The target is a bacterial protein containing a GIY-YIG catalytic domain, a fold found in many nucleases. The site is a patch of strands, including Ile12, Phe21, Val23 and Lys53, bordered by helices bearing His43 and Phe67.

Target sequence: MNATAGFHYVYILHSEAGEYFYVGLTDDLASRLARHNAGAVPHTARRRPWQIKTAVAFRDREQAALFEK

The starting 78-residue minibinder: SEEVLKELKRLWREYERSGNNESIALDLIIYLVADSADELAKLEGLPEKVREIVEGIKDDEPFSLKELRAIMEEIMRR

Backbone model:
Amino acid sequence: MNATAGFHYVYILHSEAGEYFYVGLTDDLASRLARHNAGAVPHTARRRPWQIKTAVAFRDREQAALFEK
Amino acid sequence: SEEVLKELKRLWREYERSGNNESIALDLIIYLVADSADELAKLEGLPEKVREIVEGIKDDEPFSLKELRAIMEEIMRR
Repeated sequence: MNATAGFHYVYILHSEAGEYFYVGLTDDLASRLARHNAGAVPHTARRRPWQIKTAVAFRDREQAALFEK
Repeated sequence: SEEVLKELKRLWREYERSGNNESIALDLIIYLVADSADELAKLEGLPEKVREIVEGIKDDEPFSLKELRAIMEEIMRR
């Protein structure tokens, strides 16, 4: 699924196994989540499975990288 | 980095005021800590445990709510 055409995502993953969080950037949220849950990302493999806690979409890549509140 | 600490303190107070419920404040704290890990690692006098957590975040490691709380407790002391 290509839900990321023209958008850049800042996302937070949550793992209930230990209440872990991971923050990332991606242009393809579904594909990136699938890679985390397949164990293809070494840093996140140990705490699988992951769910998206929050995702914020930006059309400007610079804004996604500098997201602040 | 003083502005980052000020904002983290403000968000943490909001999060605690909400009774530690899931909220926009928690999301912003999670993001800001991850985004500012390089600056946080430069803080003087960090306890070894907190420094190790922050260094892991710099290296793109996941972090737990317990670890986040440990970072925030140190920040609130400053």

All structures and outcomes here come from prediction, and none is measured. Each trial makes swaps in the reference, the best binder so far.

## Trial 1: Positions 31, 34 and 65

Q: In binder helix 2, Tyr31 touches target Val10 and Phe67, hydrogen-bonding to the latter's backbone, and Ala34 meets target Val23. In helix 4, Leu65 touches target Phe21 and shares a backbone hydrogen bond with Glu19. What does Y31L+A34V+L65R do?

A: Predicted affinity rises, and this becomes the reference. Leu31 lies against target Ile12 and Val23, Val34 still meets Val23, and Arg65 adds a salt bridge to Glu19. Aliphatic side chains plausibly suit these hydrophobic strands, but no swap can be credited alone.

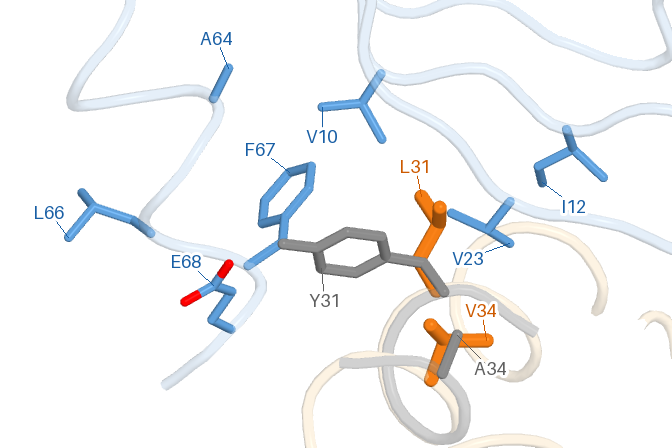
Y31L+A34V near target Val10, Ile12, Val23 and Phe67, with old side chains gray, new ones orange and target residues blue. Throughout, dashed lines are the polar contacts of just the one model drawn; the description keeps to bonds found in a majority of the models.

## Trial 2: Positions 9, 22 and 60

Q: Binder Lys9 and Glu22 have no steady target contact, while loop residue Asp60 hydrogen-bonds to target Tyr22 and touches His43. How does K9R+E22S+D60N fare?

A: Predicted affinity holds level, so the reference stays. Asn60 keeps the Tyr22 bond but lets go of His43, and the other new residues make no steady contact. That bond apparently needs no charge.

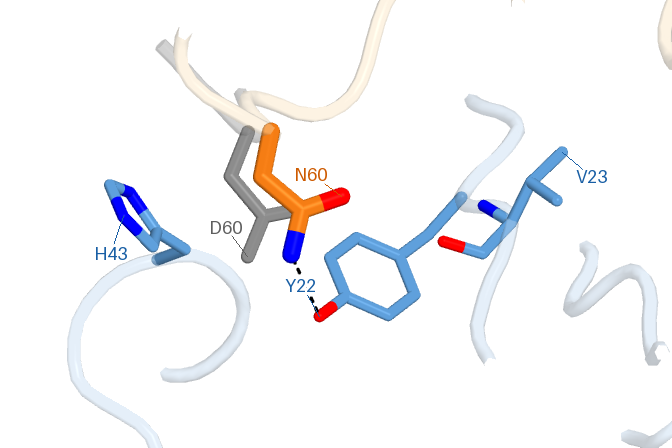
D60N beside target Tyr22, Val23 and His43.

## Trial 3: Position 35

Q: Binder Asp35, in helix 2, rests against target Phe67. What follows from D35I?

A: Predicted affinity falls, and the swap is dropped. The binder shifts, Ile35 only grazes target Leu66, and binder Asp27 loses its bonds to target Lys53 and Thr54. Those losses probably outweigh the new contacts made by binder Leu26.

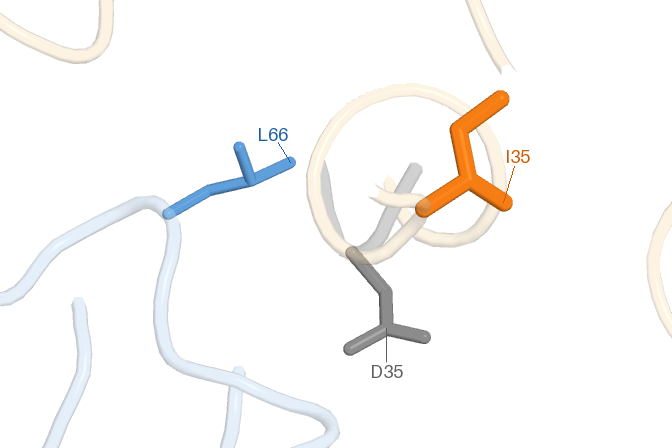
D35I near target Leu66, with the old binder overlaid on the new pose.

## Trial 4: Positions 34, 35 and 64

Q: Binder Val34 touches target Val23, Asp35 touches target Phe67, and loop residue Ser64 touches target Tyr20. What about V34Y+D35W+S64R?

A: Predicted affinity falls sharply, and the reference stands. The binder cannot be placed reliably. Neighbouring aromatic rings may crowd helix 2, though Arg64 could also be responsible.

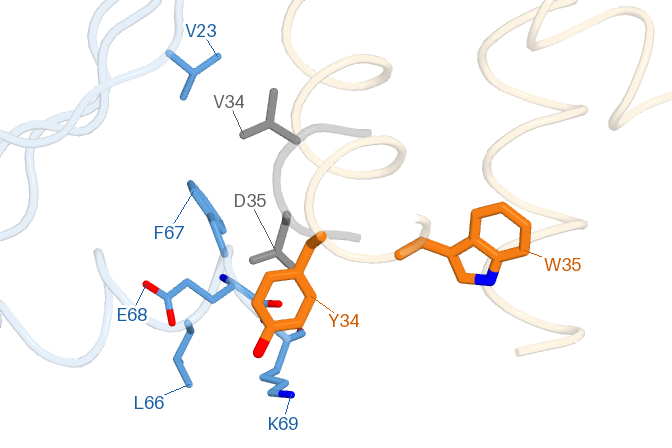
V34Y+D35W overlaid on the earlier pose, near target Val23, Leu66 and Phe67.

## Trial 5: Positions 31 and 62

Q: Binder Leu31 contacts target Ile12 and Val23, and loop residue Pro62 nestles among target Tyr22, His43, Thr44 and Trp50. What happens with L31E+P62F?

A: A large fall in predicted affinity rules the pair out. No dependable binding position emerges. Burying a charge against hydrophobic strands could be costly, as could replacing compact, rigid proline.

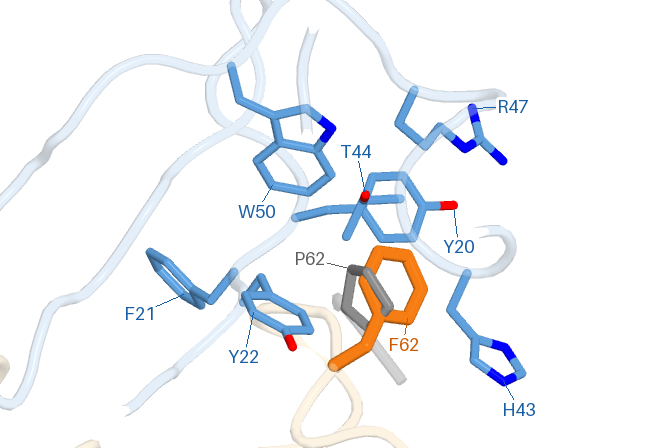
P62F among target Tyr22, His43, Thr44 and Trp50.

## Trial 6: Positions 22 and 28

Q: Neither binder Glu22, in a loop, nor Leu28, in helix 2, steadily touches the target. Where does E22L+L28S lead?

A: Predicted affinity rises, making this the reference. Neither new residue has a steady target contact either, so the contacts do not explain the gain.

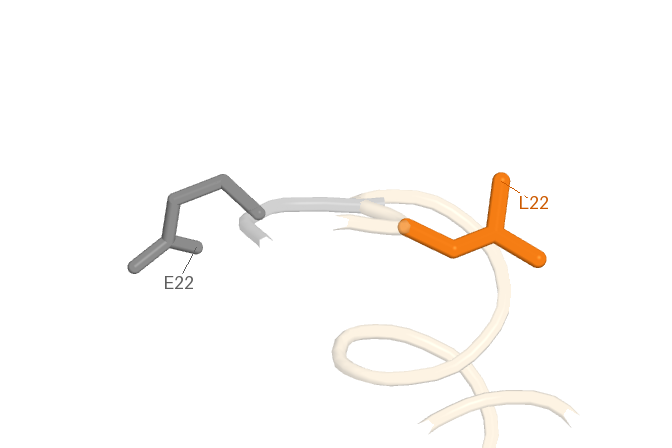
E22L with the old binder overlaid on the new pose and no target residue close enough to draw.

## Trial 7: Position 63

Q: Binder Phe63, in the loop, lies against target Phe21, and their backbones hydrogen-bond. What does F63K do?

A: Predicted affinity falls steeply, and Phe63 stays. The model finds no convincing complex. A flexible, charged lysine is probably a poor substitute for ring-to-ring contact.

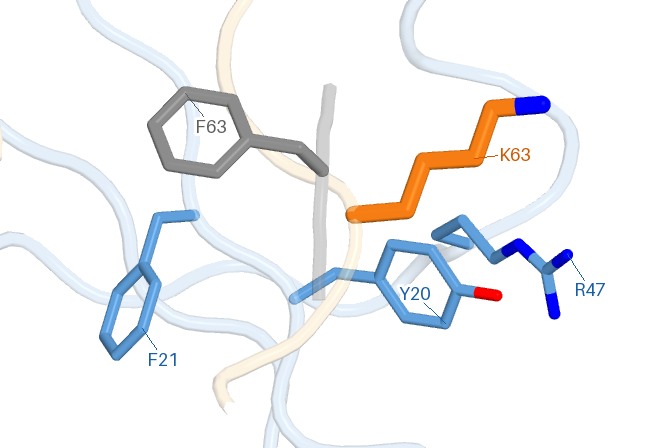
F63K overlaid on the earlier pose, near target Tyr20, Phe21 and Arg47.

## Trial 8: Positions 60 and 65

Q: Binder Asp60 bonds to target Tyr22 and touches His43. Binder Arg65 meets target Phe21 and holds Glu19 by a backbone bond and a salt bridge. How does D60N+R65M compare?

A: Predicted affinity is about unchanged, and the reference stays. Asn60 again keeps Tyr22 without His43, while Met65 retains the backbone bond and the Phe21 contact. The salt bridge therefore looks dispensable.

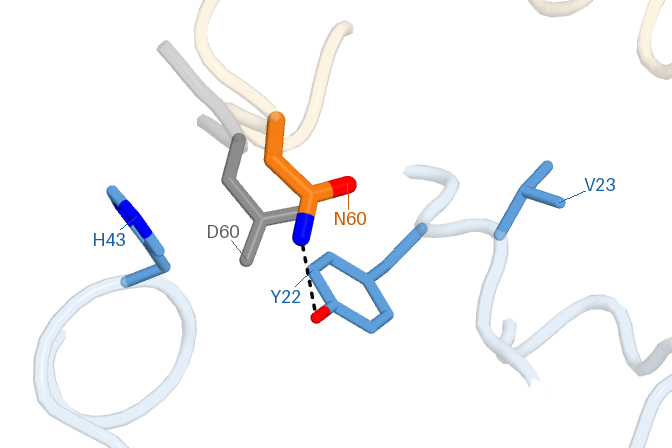
D60N with target Tyr22, Val23 and His43.

## Trial 9: Position 64

Q: Binder Ser64 sits against target Tyr20. What comes of S64T?

A: Predicted affinity holds steady, so Ser64 remains. Thr64 touches the same ring, which binder Pro62 now also reaches. There seems to be room for a methyl group, but little reward.

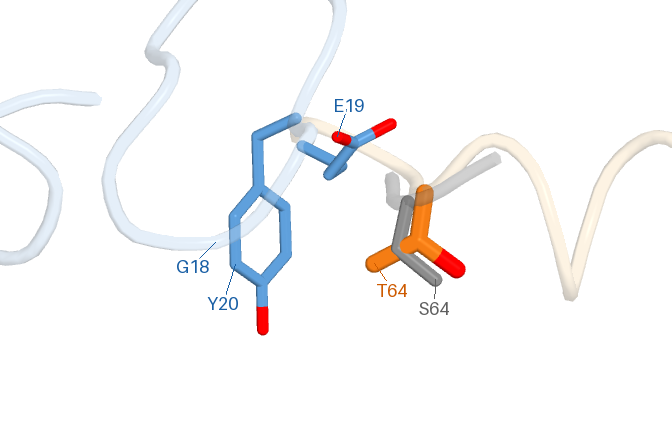
S64T beside target Gly18, Glu19 and Tyr20.

## Trial 10: Positions 27 and 30

Q: In binder helix 2, Asp27 touches target Ile12, forms a salt bridge with Lys53 and hydrogen-bonds to Thr54. Binder Ile30 covers target Ile12 and Phe21. What about D27S+I30Q?

A: Predicted affinity falls a long way, and both swaps are discarded. The binder's placement becomes uncertain. Serine cannot form the salt bridge, and glutamine brings a polar group to a hydrophobic patch, so either could be the cause.

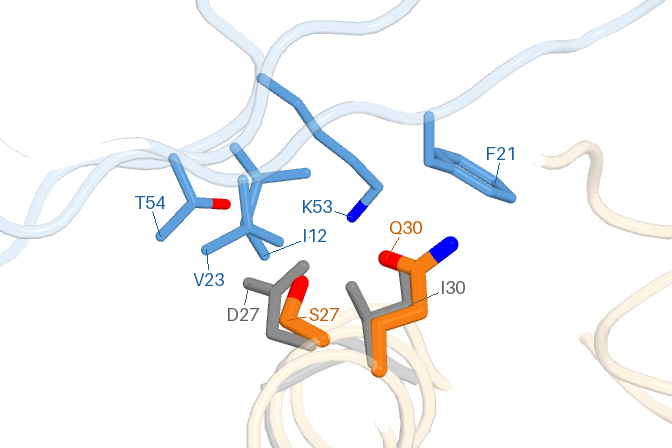
D27S+I30Q overlaid on the earlier pose, near target Ile12, Phe21, Lys53 and Thr54.

## Trial 11: Positions 62, 64 and 65

Q: Binder Pro62 occupies the target's pocket at Tyr22 and Trp50, Ser64 meets target Tyr20, and Arg65 engages target Glu19 and Phe21. How does P62F+S64I+R65V fare?

A: The fall in predicted affinity is large, and the reference is kept. No trustworthy complex results. P62F is a suspect shared with trial 5, but it is never tested alone.

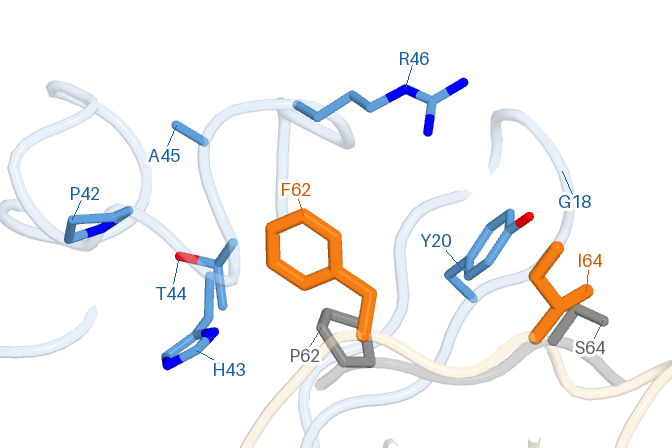
P62F+S64I overlaid on the earlier pose, near target Tyr20, His43 and Thr44.

## Trial 12: Position 27

Q: Binder Asp27 touches target Ile12 and bonds to Lys53 and Thr54. What does D27E change?

A: Predicted affinity falls, so Asp27 stays. Glu27 keeps the salt bridge but loses the Thr54 hydrogen bond, and binder Ser23 loses its bond to target Lys53. Length seems to matter as well as charge.

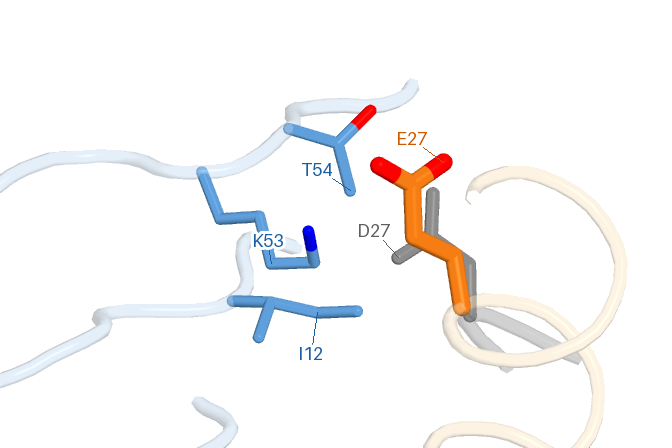
D27E beside target Ile12, Lys53 and Thr54.

## Trial 13: Position 35

Q: In the current reference, which carries E22L+L28S, binder Asp35 has no steady target contact. What does D35I do here?

A: Predicted affinity rises, and the variant becomes the reference. Ile35 settles against target Leu66 and Phe67, a natural hydrophobic match, and binder Asp60 reaches target Lys69. Unlike in trial 3, binder Asp27 keeps its bonds, suggesting that E22L+L28S lets isoleucine fit without displacing the binder.

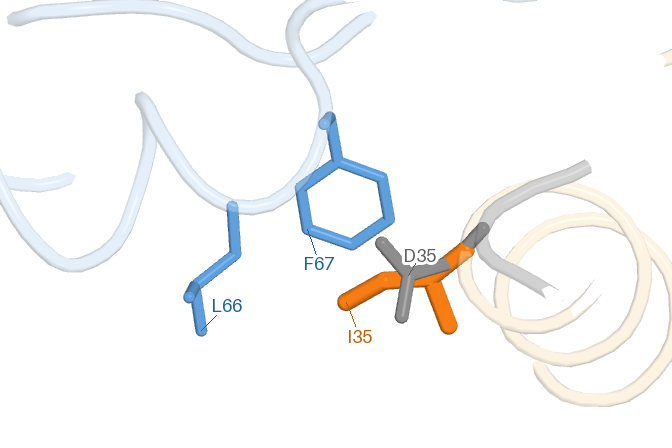
D35I beside target Leu66 and Phe67.

## Trial 14: Positions 34 and 62

Q: Binder Val34 meets target Val23, and Pro62 touches target Tyr22, His43, Thr44 and Trp50. What follows from V34W+P62L?

A: Predicted affinity falls heavily, and neither swap is kept. Trp34 spreads to target Gly24, Leu25 and Phe67, while Leu62 gains Tyr20 but loses His43 and Thr44. Binder Leu31 parts from target Val23, Ile35 from Leu66, and Asp60 trades its Tyr22 bond for one to His43. The added bulk probably disturbs the surrounding fit.

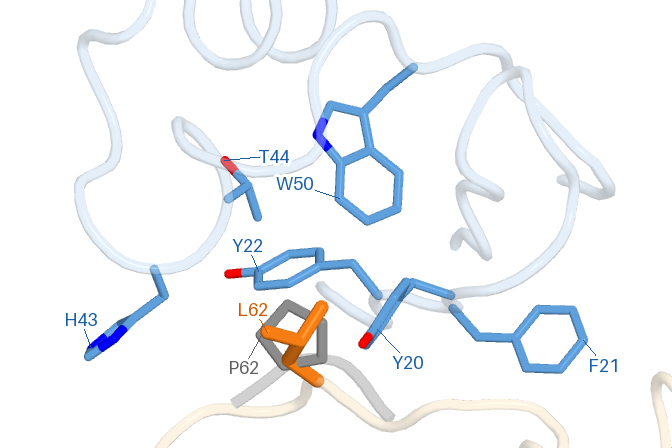
P62L among target Tyr20, Tyr22, His43, Thr44 and Trp50.

## Trial 15: Positions 30, 60 and 61

Q: Binder Ile30 covers target Ile12 and Phe21. In the binder's loop, Asp60 hydrogen-bonds to target Tyr22 and Glu61 to target His43. What about I30F+D60F+E61Q?

A: Predicted affinity falls sharply, leaving the reference in place. The complex cannot be modelled with confidence. Phe60 has no side-chain group for the Tyr22 bond and Phe30 may be too large, but the effects cannot be separated.

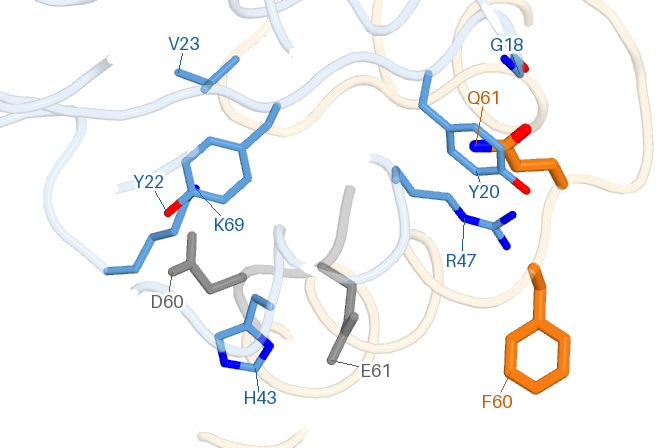
D60F+E61Q overlaid on the earlier pose, near target Tyr22, His43 and Lys69.

## Trial 16: Positions 23 and 63

Q: Binder Ser23, in helix 2, hydrogen-bonds to target Lys53, and Phe63 meets target Phe21 through ring and backbone. How does S23E+F63L compare?

A: Predicted affinity falls, and the pair is set aside. Glu23 forms a salt bridge with Lys53, while Leu63 keeps the backbone bond but loses side-chain contact with Phe21. Together with trial 7, this suggests that the aromatic ring matters.

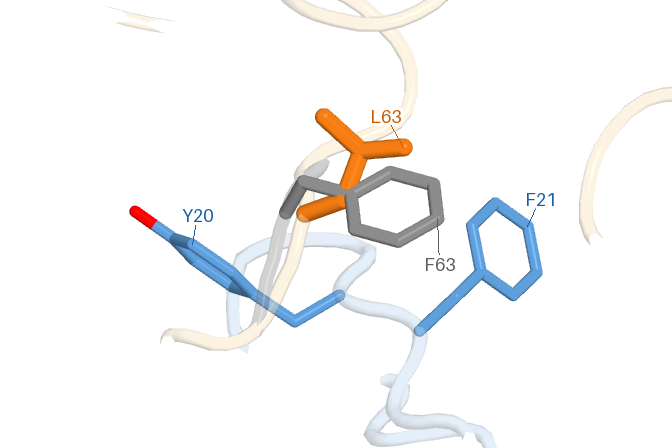
F63L beside target Tyr20 and Phe21.

## Trial 17: Positions 26 and 65

Q: Binder Leu26, in helix 2, only brushes target Phe21 and Lys53, while Arg65 engages target Glu19 and Phe21. What does L26Y+R65L do?

A: A steep fall in predicted affinity leaves the reference unchanged. Tyr26 presses against Phe21 and Lys53, and Leu65 retains only the backbone bond to Glu19. Binder Ser23 and Asp27 lose their hydrogen bonds, and Ile35 leaves target Leu66. Since trial 8 tolerates losing the Glu19 salt bridge, displacement of helix 2 by tyrosine or the lost Phe21 contact at 65 is a likelier cause.

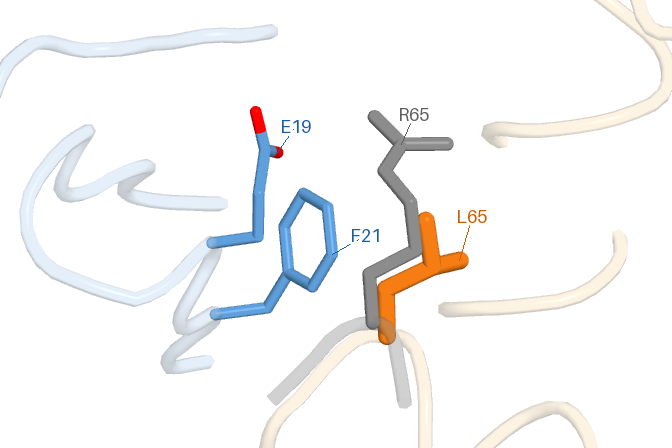
R65L beside target Glu19 and Phe21.

## What this target wants

The best design is the reference from trial 13, carrying E22L+L28S+Y31L+A34V+D35I+L65R. Its interface is confidently modelled, and its predicted affinity is far above the start's.

Final sequence: SEEVLKELKRLWREYERSGNNLSIALDSIILLVVISADELAKLEGLPEKVREIVEGIKDDEPFSRKELRAIMEEIMRR

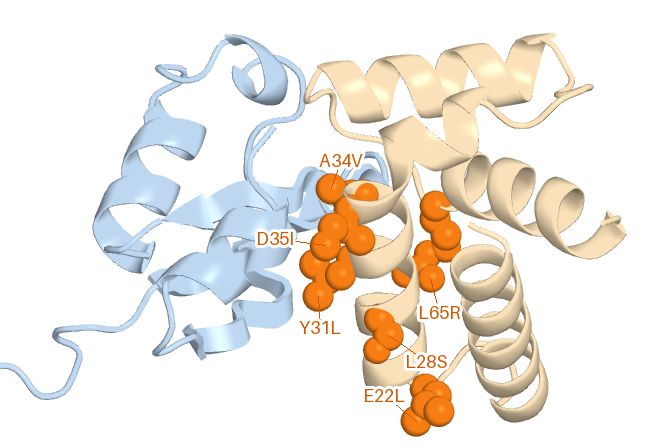
The whole final complex, with the target pale blue, the binder pale orange and side chains that differ from the start as orange spheres.

Along binder helix 2, the predictions favor moderate-sized aliphatic residues: Ile30, Leu31 and Val34 over the target's Ile12, Phe21 and Val23, and Ile35 against its Leu66 and Phe67. Ile35 helps only with E22L+L28S present. Beside this patch, they favor a short acid, Asp27, bonding to target Lys53 and Thr54, with binder Ser23 nearby.

In the binder's loop, they favor compact Pro62 in the pocket around target Tyr22 and Trp50, and aromatic Phe63 against target Phe21. Binder Glu61 bonds to target His43, and position 60 accepts Asp or Asn to bond with target Tyr22. Ser or Thr suits position 64, and a long Arg or Met at 65 reaches target Phe21 while its backbone bonds to Glu19.

The predictions disfavor lysine at binder position 63 and a longer acid at 27. From combined swaps, and so less certainly, they also warn against large rings at 26, 30, 34 or 60, polar residues at 30 or 31, and replacing Pro62.